# Sequential variants of a nanobody against an actinomycete glyoxalase

The target was a glyoxalase from Actinomycetes.

Target sequence: MPAITSRDVAAAEALYCGILGLEVAMRDEDSGFRMLRSPSNPSAQLVINDDGAVALPPGLVIDVGEAGEVDRVHASVSGMGLPVVDALSTRDWGIRRFSFVDTQGVCVTVVAHESPAERSPEAN

Starting nanobody, the first incumbent, numbered sequentially along the chain: QVQLQESGGGLVQAGGSLRLSCAASGRTFNLNMMGWYRQAPGKERELVATILSGRIAFYADSVRGRFTIARDNAKNTVYLQMNSLNPEDTAVYYCNALRAISGHRYVKYYWGQGTQVTVSS

Structure prediction before any mutation:
Amino acid sequence: MPAITSRDVAAAEALYCGILGLEVAMRDEDSGFRMLRSPSNPSAQLVINDDGAVALPPGLVIDVGEAGEVDRVHASVSGMGLPVVDALSTRDWGIRRFSFVDTQGVCVTVVAHESPAERSPEAN
Amino acid sequence: QVQLQESGGGLVQAGGSLRLSCAASGRTFNLNMMGWYRQAPGKERELVATILSGRIAFYADSVRGRFTIARDNAKNTVYLQMNSLNPEDTAVYYCNALRAISGHRYVKYYWGQGTQVTVSS
Repeated sequence: MPAITSRDVAAAEALYCGILGLEVAMRDEDSGFRMLRSPSNPSAQLVINDDGAVALPPGLVIDVGEAGEVDRVHASVSGMGLPVVDALSTRDWGIRRFSFVDTQGVCVTVVAHESPAERSPEAN
Repeated sequence: QVQLQESGGGLVQAGGSLRLSCAASGRTFNLNMMGWYRQAPGKERELVATILSGRIAFYADSVRGRFTIARDNAKNTVYLQMNSLNPEDTAVYYCNALRAISGHRYVKYYWGQGTQVTVSS
């Protein structure tokens, strides 16, 4: 997803909405984060951050073996107050995942595929 | 917009104590982490202590047992009690806060201007 940084996110929003016909899909006033989207082509999106925002690259990916464990880790992380930066979800191909920021500032992704043992045990 | 203002730095003899304070103002709700980093001359900035909104604290090994971090969420203020100071603790101490943008892989870091701590032998 394309992203820009700006010292004046409101001015950048007005500019790109004006020249590209985008509309605001999401606005977080406390961080200055904005997501713009084309109403005629919803896959055309632009992120605007103020110059203080930092994109977190994938840091550490931990496969916890089963989808239920992903949910348990998510509950523990949330209960500690660690920030979740990629919401808990299941992808179309059966991947359960979320991402959080640890106390060292590392983006950690917790993931599992649905196990055959959770649906139907399979002999190897 | 979050502003962080540190206080409590100064000159102290080895073995002494100092208490640093950092007050956050502005849009201060949902500051996920607050804490302290330090930077000695010629060295990289390093984490000293961090504390979550639920008051769970984490410390660098070099300060564990000597430093205590505390957070007053009602006042949006974080404190660092520094005991048994030695000359290696001499540094500029920076208050830090982190806000996550929920559901998106972006964070915002906020930094204070720093307060000098000098420990003489």

Every structure and every outcome below was computed; no measured affinity supports them, and whether any of these designs really binds is unknown.

## Valine 107 to methionine

The first mutant carried a single change in CDR3, valine 107 to methionine. It was predicted to bind more weakly, and the incumbent stayed. Val107 had packed on the target's Leu56, and its backbone had hydrogen-bonded with that of the target's Val54. The mutant's complex could not be placed with confidence, so its new contacts are unknown. Methionine is also hydrophobic, so its greater length is the likelier problem, though this is an inference.

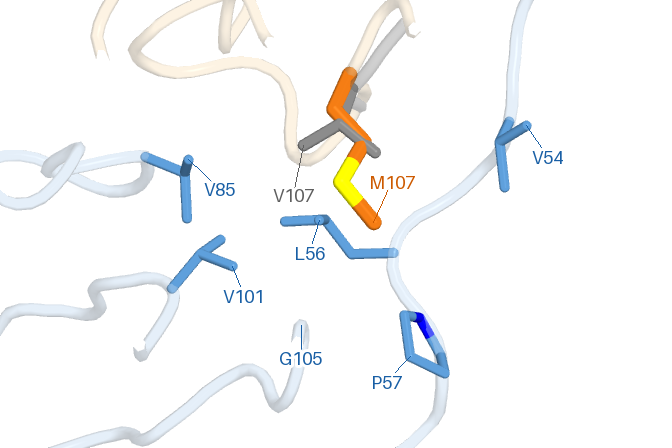
Close-up of valine 107 to methionine near the target's Val54 and Leu56, with the old side chain gray, the new one orange and the target's residues blue. Dashes in these pictures mark polar contacts in a single prediction; the text goes by what most predictions agree on, which may be fewer bonds.

## Asparagine 32 to methionine

In CDR1, asparagine 32 was replaced by methionine. The change was predicted to impair binding and was not kept. Asn32 had packed on the target's Pro83. No reliable arrangement emerged for Met32, so the contacts do not explain the loss; perhaps the longer side chain fitted poorly beside the proline.

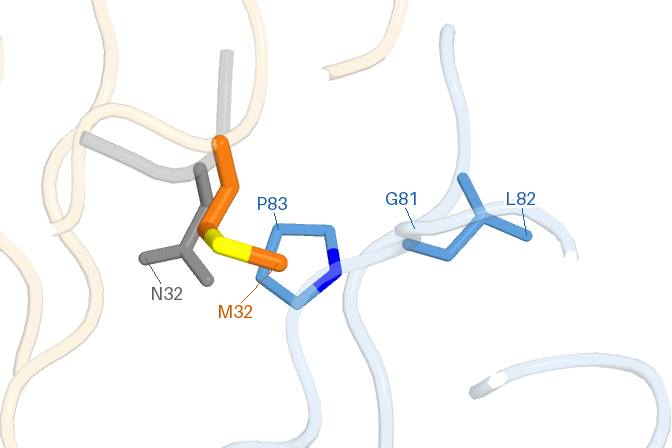
Close-up of asparagine 32 to methionine, with the target's Gly81, Leu82 and Pro83.

## Isoleucine 56 to valine

The next mutant had isoleucine 56, in CDR2, shortened to valine. This was predicted to be harmless, with affinity about unchanged, and the incumbent was retained. Ile56 had packed on the target's Met80, and Val56 did the same. Both side chains are hydrophobic, which probably matters more here than the one carbon between them.

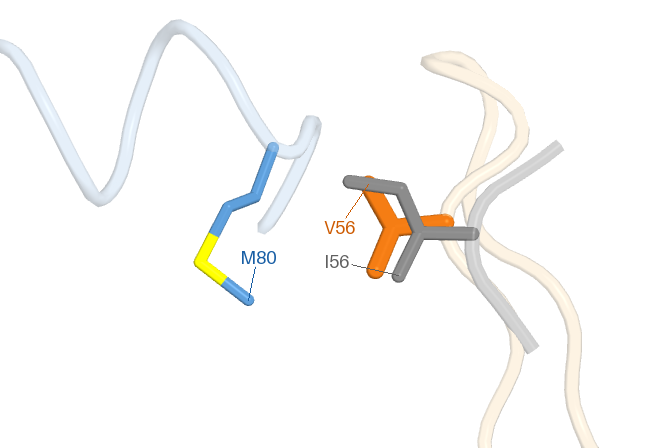
Close-up of isoleucine 56 to valine beside the target's Met80.

## Tyrosine 106 to leucine

Tyrosine 106, in CDR3, was changed to leucine. Predicted binding was about the same, so the incumbent stood. Tyr106 had packed on the target's Phe33, Val47, Val54 and Ala55; Leu106 kept only Phe33 and Ala55. Elsewhere, the binder's Leu98 gained packing on Pro83 and Gly103 a backbone hydrogen bond with Val85, while Met33 lost Val101 and Lys108 lost Ala53. A hydrophobic side chain seems to suit this largely nonpolar patch even without a ring.

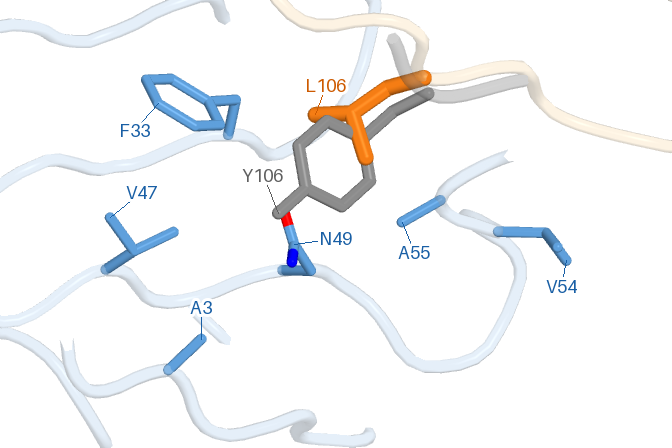
Close-up of tyrosine 106 to leucine, with the target's Phe33, Val47, Val54 and Ala55.

## Isoleucine 56 to leucine, isoleucine 101 to valine, tyrosine 106 to tryptophan, valine 107 to aspartate

This mutant combined one CDR2 change, isoleucine 56 to leucine, with three in CDR3: isoleucine 101 to valine, tyrosine 106 to tryptophan and valine 107 to aspartate. It was predicted to bind far more weakly, and none of the four was carried forward. In the incumbent, Ile56 packed on the target's Met80, Ile101 on Phe33, Tyr106 on the patch from Phe33 to Ala55, and Val107 on Leu56. The mutant's interface was too uncertain to read. A charged aspartate facing Leu56 is a natural suspect, but the combination cannot show which change did the harm.

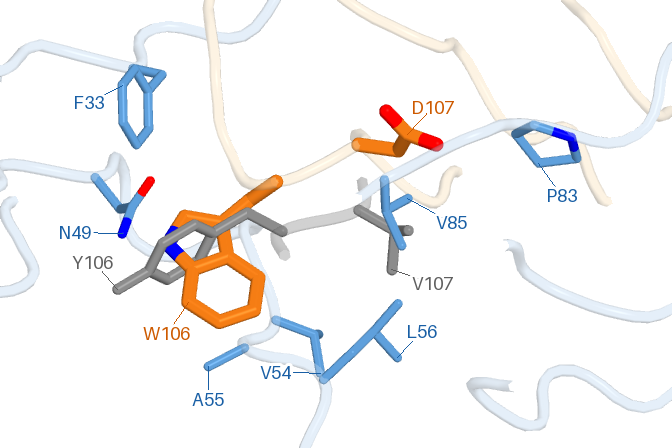
Close-up of tyrosine 106 to tryptophan and valine 107 to aspartate, laid onto the earlier design's pose, with the target's Phe33, Val54, Ala55 and Leu56.

## Isoleucine 101 to asparagine

Isoleucine 101, in CDR3, was replaced on its own by asparagine. The change was predicted to be harmless, leaving affinity about level, and the incumbent remained. Ile101 had packed on the target's Phe33; Asn101 made only marginal contact with Asp28, Ser31 and Val85. Nearby, the binder's Arg27 gained a hydrogen bond to the backbone of Asp30 and Phe29 packed on Ser31, while Lys108 lost Gly52. The position apparently tolerates a polar side chain, perhaps because those gains offset the lost packing.

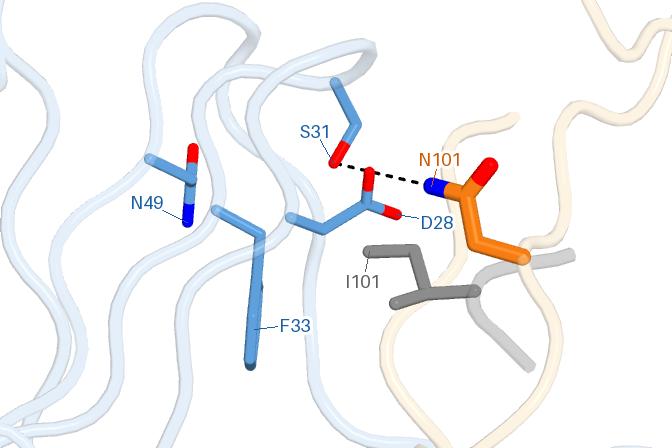
Close-up of isoleucine 101 to asparagine, with the target's Asp28, Ser31 and Phe33.

## Lysine 108 to threonine

In this mutant lysine 108, in CDR3, became threonine. It was predicted to bind more tightly, and it became the new incumbent. Lys108 had formed a salt bridge with the target's Asp50, a hydrogen bond to the backbone of Ser31, and packing on Ser31, Gly52 and Ala53. The shorter, uncharged Thr108 packed only on Asp51. The backbone of the binder's Gln1 gained a hydrogen bond to Asp51, and Phe29 packed on Ser31. These contacts do not really explain the gain, since losing a salt bridge would suggest the opposite.

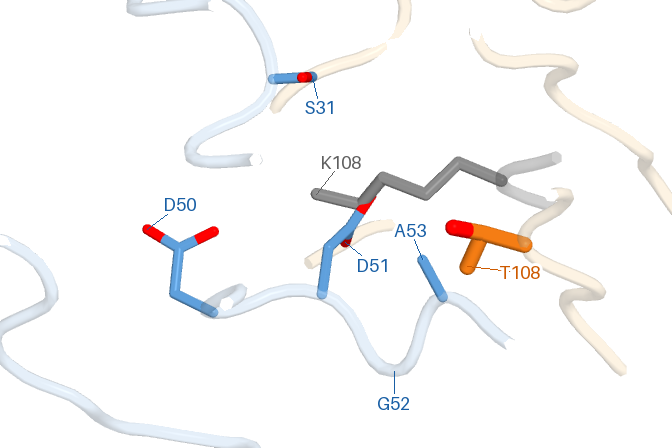
Close-up of lysine 108 to threonine, with the target's Ser31, Asp50, Asp51, Gly52 and Ala53.

## Arginine 105 to tyrosine

Arginine 105, in CDR3, was changed to tyrosine. Affinity was expected to stay about the same, and the Thr108 incumbent was kept. Arg105 had made a salt bridge with the target's Asp86 and packed on Val85 and Cys107. Tyr105 kept that packing, added Asp86 and Ser99, and hydrogen-bonded to Asp86, Arg97 and Ser99. The backbone hydrogen bond with Leu56 persisted, and the binder's Tyr106 gained one to the backbone of Met1. Tyrosine's ring and hydroxyl plausibly made up for the lost charge pairing.

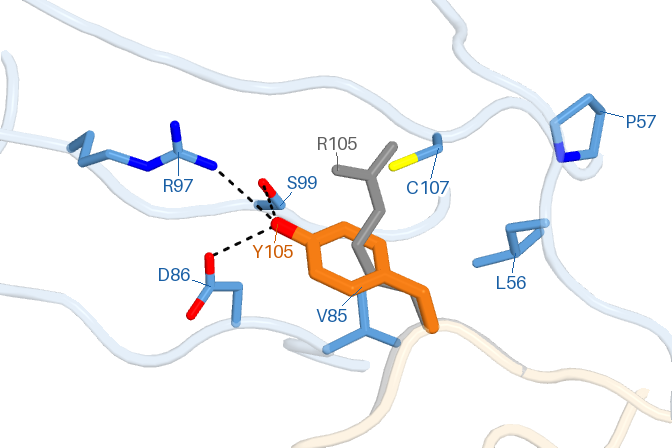
Close-up of arginine 105 to tyrosine, with the target's Val85, Asp86, Arg97, Ser99 and Cys107.

## Phenylalanine 29 to tyrosine, leucine 52 to methionine, arginine 105 to tryptophan, threonine 108 to aspartate

Four changes came together here: phenylalanine 29 to tyrosine in CDR1, leucine 52 to methionine in CDR2, and arginine 105 to tryptophan and threonine 108 to aspartate in CDR3. Together they were predicted to reduce affinity severely, and the incumbent was unchanged. Phe29 had packed on the target's Asp30 and Ser31, Leu52 on Met80 and Leu82, and Thr108 on Asp51, while Arg105 paired with Asp86. No trustworthy contacts could be assigned to the mutant. Aspartate 108 would bring negative charge towards Asp51, a possible source of repulsion, but the changes were never separated.

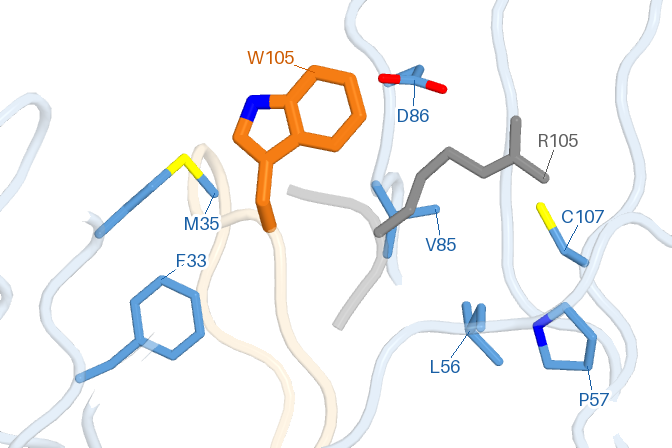
Close-up of arginine 105 to tryptophan, laid onto the earlier design's pose, with the target's Leu56, Val85, Asp86 and Cys107.

## Asparagine 30 to lysine, glycine 54 to threonine, glycine 103 to tyrosine, tyrosine 106 to phenylalanine

This mutant joined asparagine 30 to lysine in CDR1, glycine 54 to threonine in CDR2, and glycine 103 to tyrosine and tyrosine 106 to phenylalanine in CDR3. The set was predicted to improve binding, and all four changes passed into the new incumbent. Residue 30 had no steady contact before or after. Gly54 had none either, whereas Thr54 packed on the target's Met80 and hydrogen-bonded to its backbone. Gly103 had made only fleeting contacts; Tyr103 packed on Met26 and Met35 and formed a backbone hydrogen bond with Val85. Phe106 kept the contacts of Tyr106 and added Ala3 and Ala53. The added hydrophobic packing may have helped, but no single change can be credited.

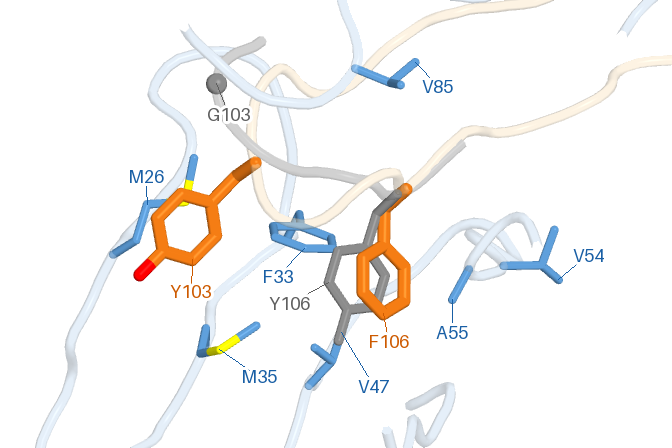
Close-up of tyrosine 106 to phenylalanine and glycine 103 to tyrosine, with the target's Met26, Phe33, Met35, Val47, Val54 and Val85.

## Arginine 27 to glycine

Arginine 27, in CDR1, was cut back to glycine. The mutant was predicted to bind far more weakly, and the incumbent held. Arg27 had formed a salt bridge with the target's Asp50 and packed on Ser31; Gly27 had no steady contact. The binder's Phe106 also lost Met1 and Phe33, and Thr108 lost Asp51. A new hydrogen bond from Thr28 to Asp30 evidently did not compensate. Losing a positive charge from this acidic part of the target is the likeliest reason.

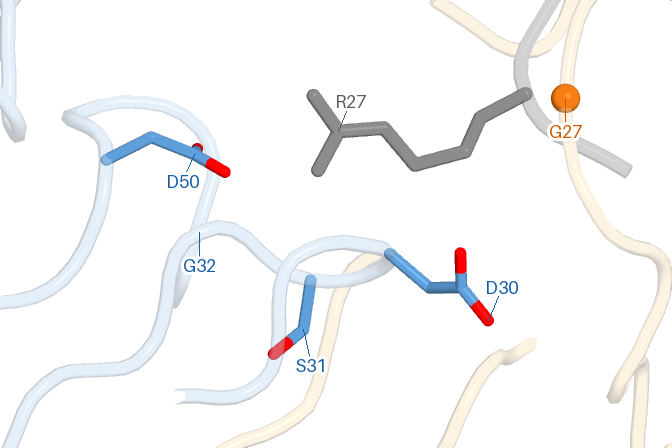
Close-up of arginine 27 to glycine, with the target's Asp30, Ser31 and Asp50.

## Leucine 52 to tyrosine

Leucine 52, in CDR2, was exchanged for tyrosine. This was predicted to be very harmful, and the incumbent stayed in place. Leu52 had packed on the target's Met80 and Leu82, but the pose with Tyr52 was too doubtful to interpret. The larger, more polar side chain may simply not fit where leucine did.

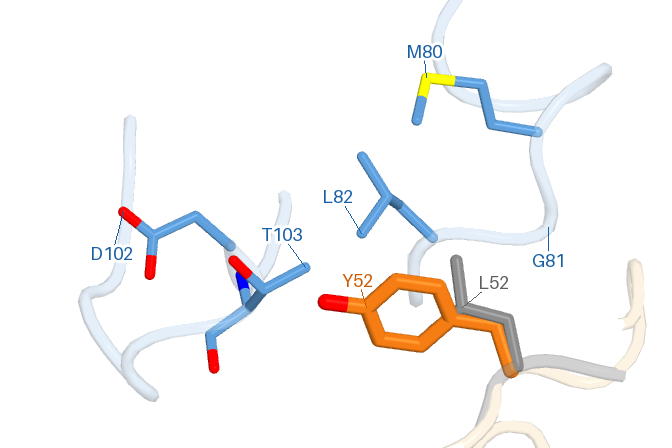
Close-up of leucine 52 to tyrosine, laid onto the earlier design's pose, with the target's Met80 and Leu82.

## Threonine 108 to lysine

Here threonine 108, in CDR3, was returned to lysine. Predicted affinity barely moved, and the incumbent kept threonine. Thr108 had packed on the target's Asp51; Lys108 packed there and on Ala53, and hydrogen-bonded to the backbone of Asp51. The binder's Tyr109, however, lost its packing on Val54. That loss may have balanced the gains, and lysine's charge was evidently not needed.

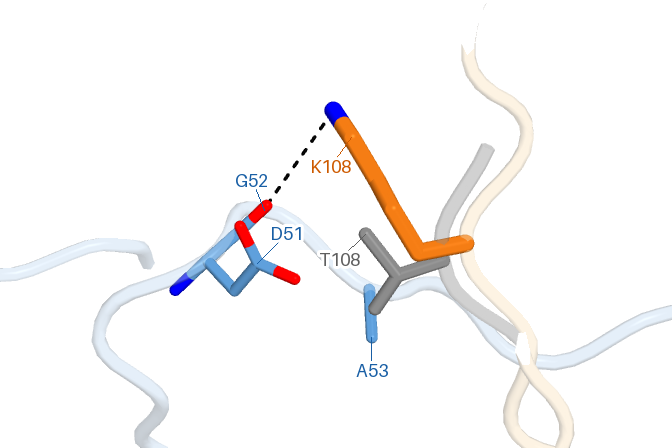
Close-up of threonine 108 to lysine, with the target's Asp51, Gly52 and Ala53.

## Isoleucine 56 to glutamine

Isoleucine 56, in CDR2, was replaced by glutamine. The mutant was expected to lose a great deal of affinity, and the incumbent was retained. Ile56 had packed on the target's Met80; where Gln56 would sit could not be settled. Since valine had been harmless here, glutamine's polarity is the probable fault.

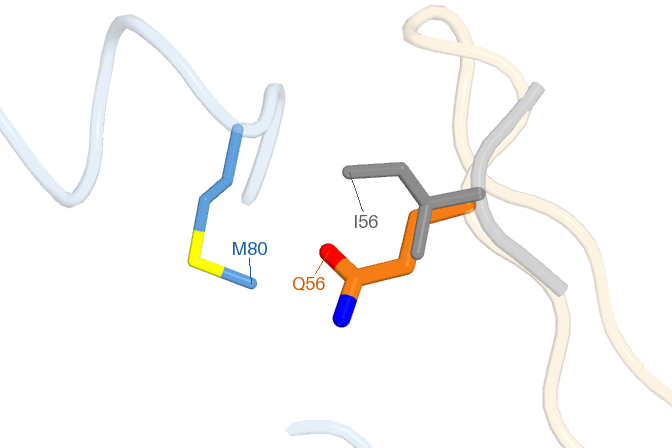
Close-up of isoleucine 56 to glutamine beside the target's Met80.

## Arginine 105 to tyrosine, in the later background

The change of arginine 105 to tyrosine was made again, now alongside Lys30, Thr54, Tyr103 and Phe106. This time it was predicted to enhance affinity, and the mutant became the incumbent. Tyr105 kept the packing of Arg105 on the target's Val85, Asp86, Ser99 and Cys107, and added hydrogen bonds to Asp86, Arg97 and Ser99. Elsewhere, the binder's Met33 gained Asp102, His104 gained Met26, and Tyr103 formed a backbone hydrogen bond with Val84. Because the same change had been neutral earlier, its benefit probably depends on the surrounding loop.

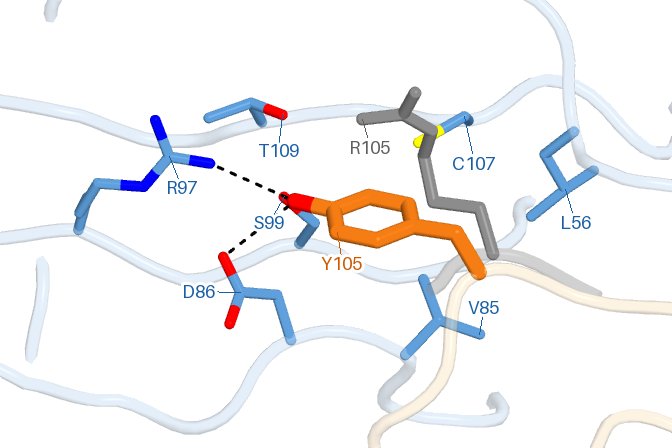
Close-up of arginine 105 to tyrosine, with the target's Val85, Asp86, Arg97, Ser99 and Cys107.

## The final design

This last mutant was the best of the series, and was predicted to bind far more tightly than the starting nanobody.

Final sequence: QVQLQESGGGLVQAGGSLRLSCAASGRTFKLNMMGWYRQAPGKERELVATILSTRIAFYADSVRGRFTIARDNAKNTVYLQMNSLNPEDTAVYYCNALRAISYHYFVTYYWGQGTQVTVSS

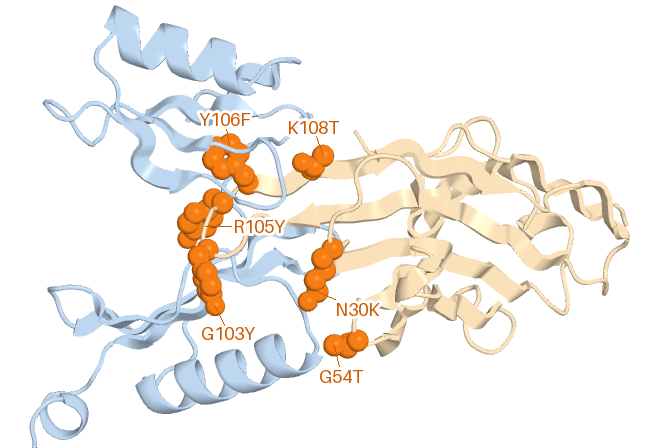
The whole final complex, with the target pale blue, the binder pale orange and the side chains that differ from the start shown as orange spheres.

## What this target wants from a binder

The predictions favor a hydrophobic CDR2 against the target's Met80 and Leu82. Position 56 accepted isoleucine or valine but not glutamine, and position 52 favored leucine over tyrosine. Threonine 54 adds contact with Met80, though its own worth was never isolated.

In CDR3, position 106 calls for a hydrophobic or aromatic side chain against Phe33, Val47, Val54 and Ala55: leucine matched tyrosine, and phenylalanine arrived within a successful group. Position 107 favors compact valine beside Leu56, with methionine predicted to be worse. At 105, tyrosine can both pack and hydrogen-bond around Asp86, Arg97 and Ser99, but its advantage appeared only in the later background. Tyrosine 103 is promising but likewise untested alone.

Near the acidic stretch from Asp28 to Asp51, arginine 27 appears essential. Positive charge is not needed everywhere there, since position 108 took threonine at no predicted cost. Position 101 tolerated asparagine, while position 32 favored asparagine over methionine. The predictions advise against polar side chains facing Met80, oversized ones at 52 and 107, and the loss of arginine 27. Aspartate at 107 or 108 also looks unwise, though it was only tried in company.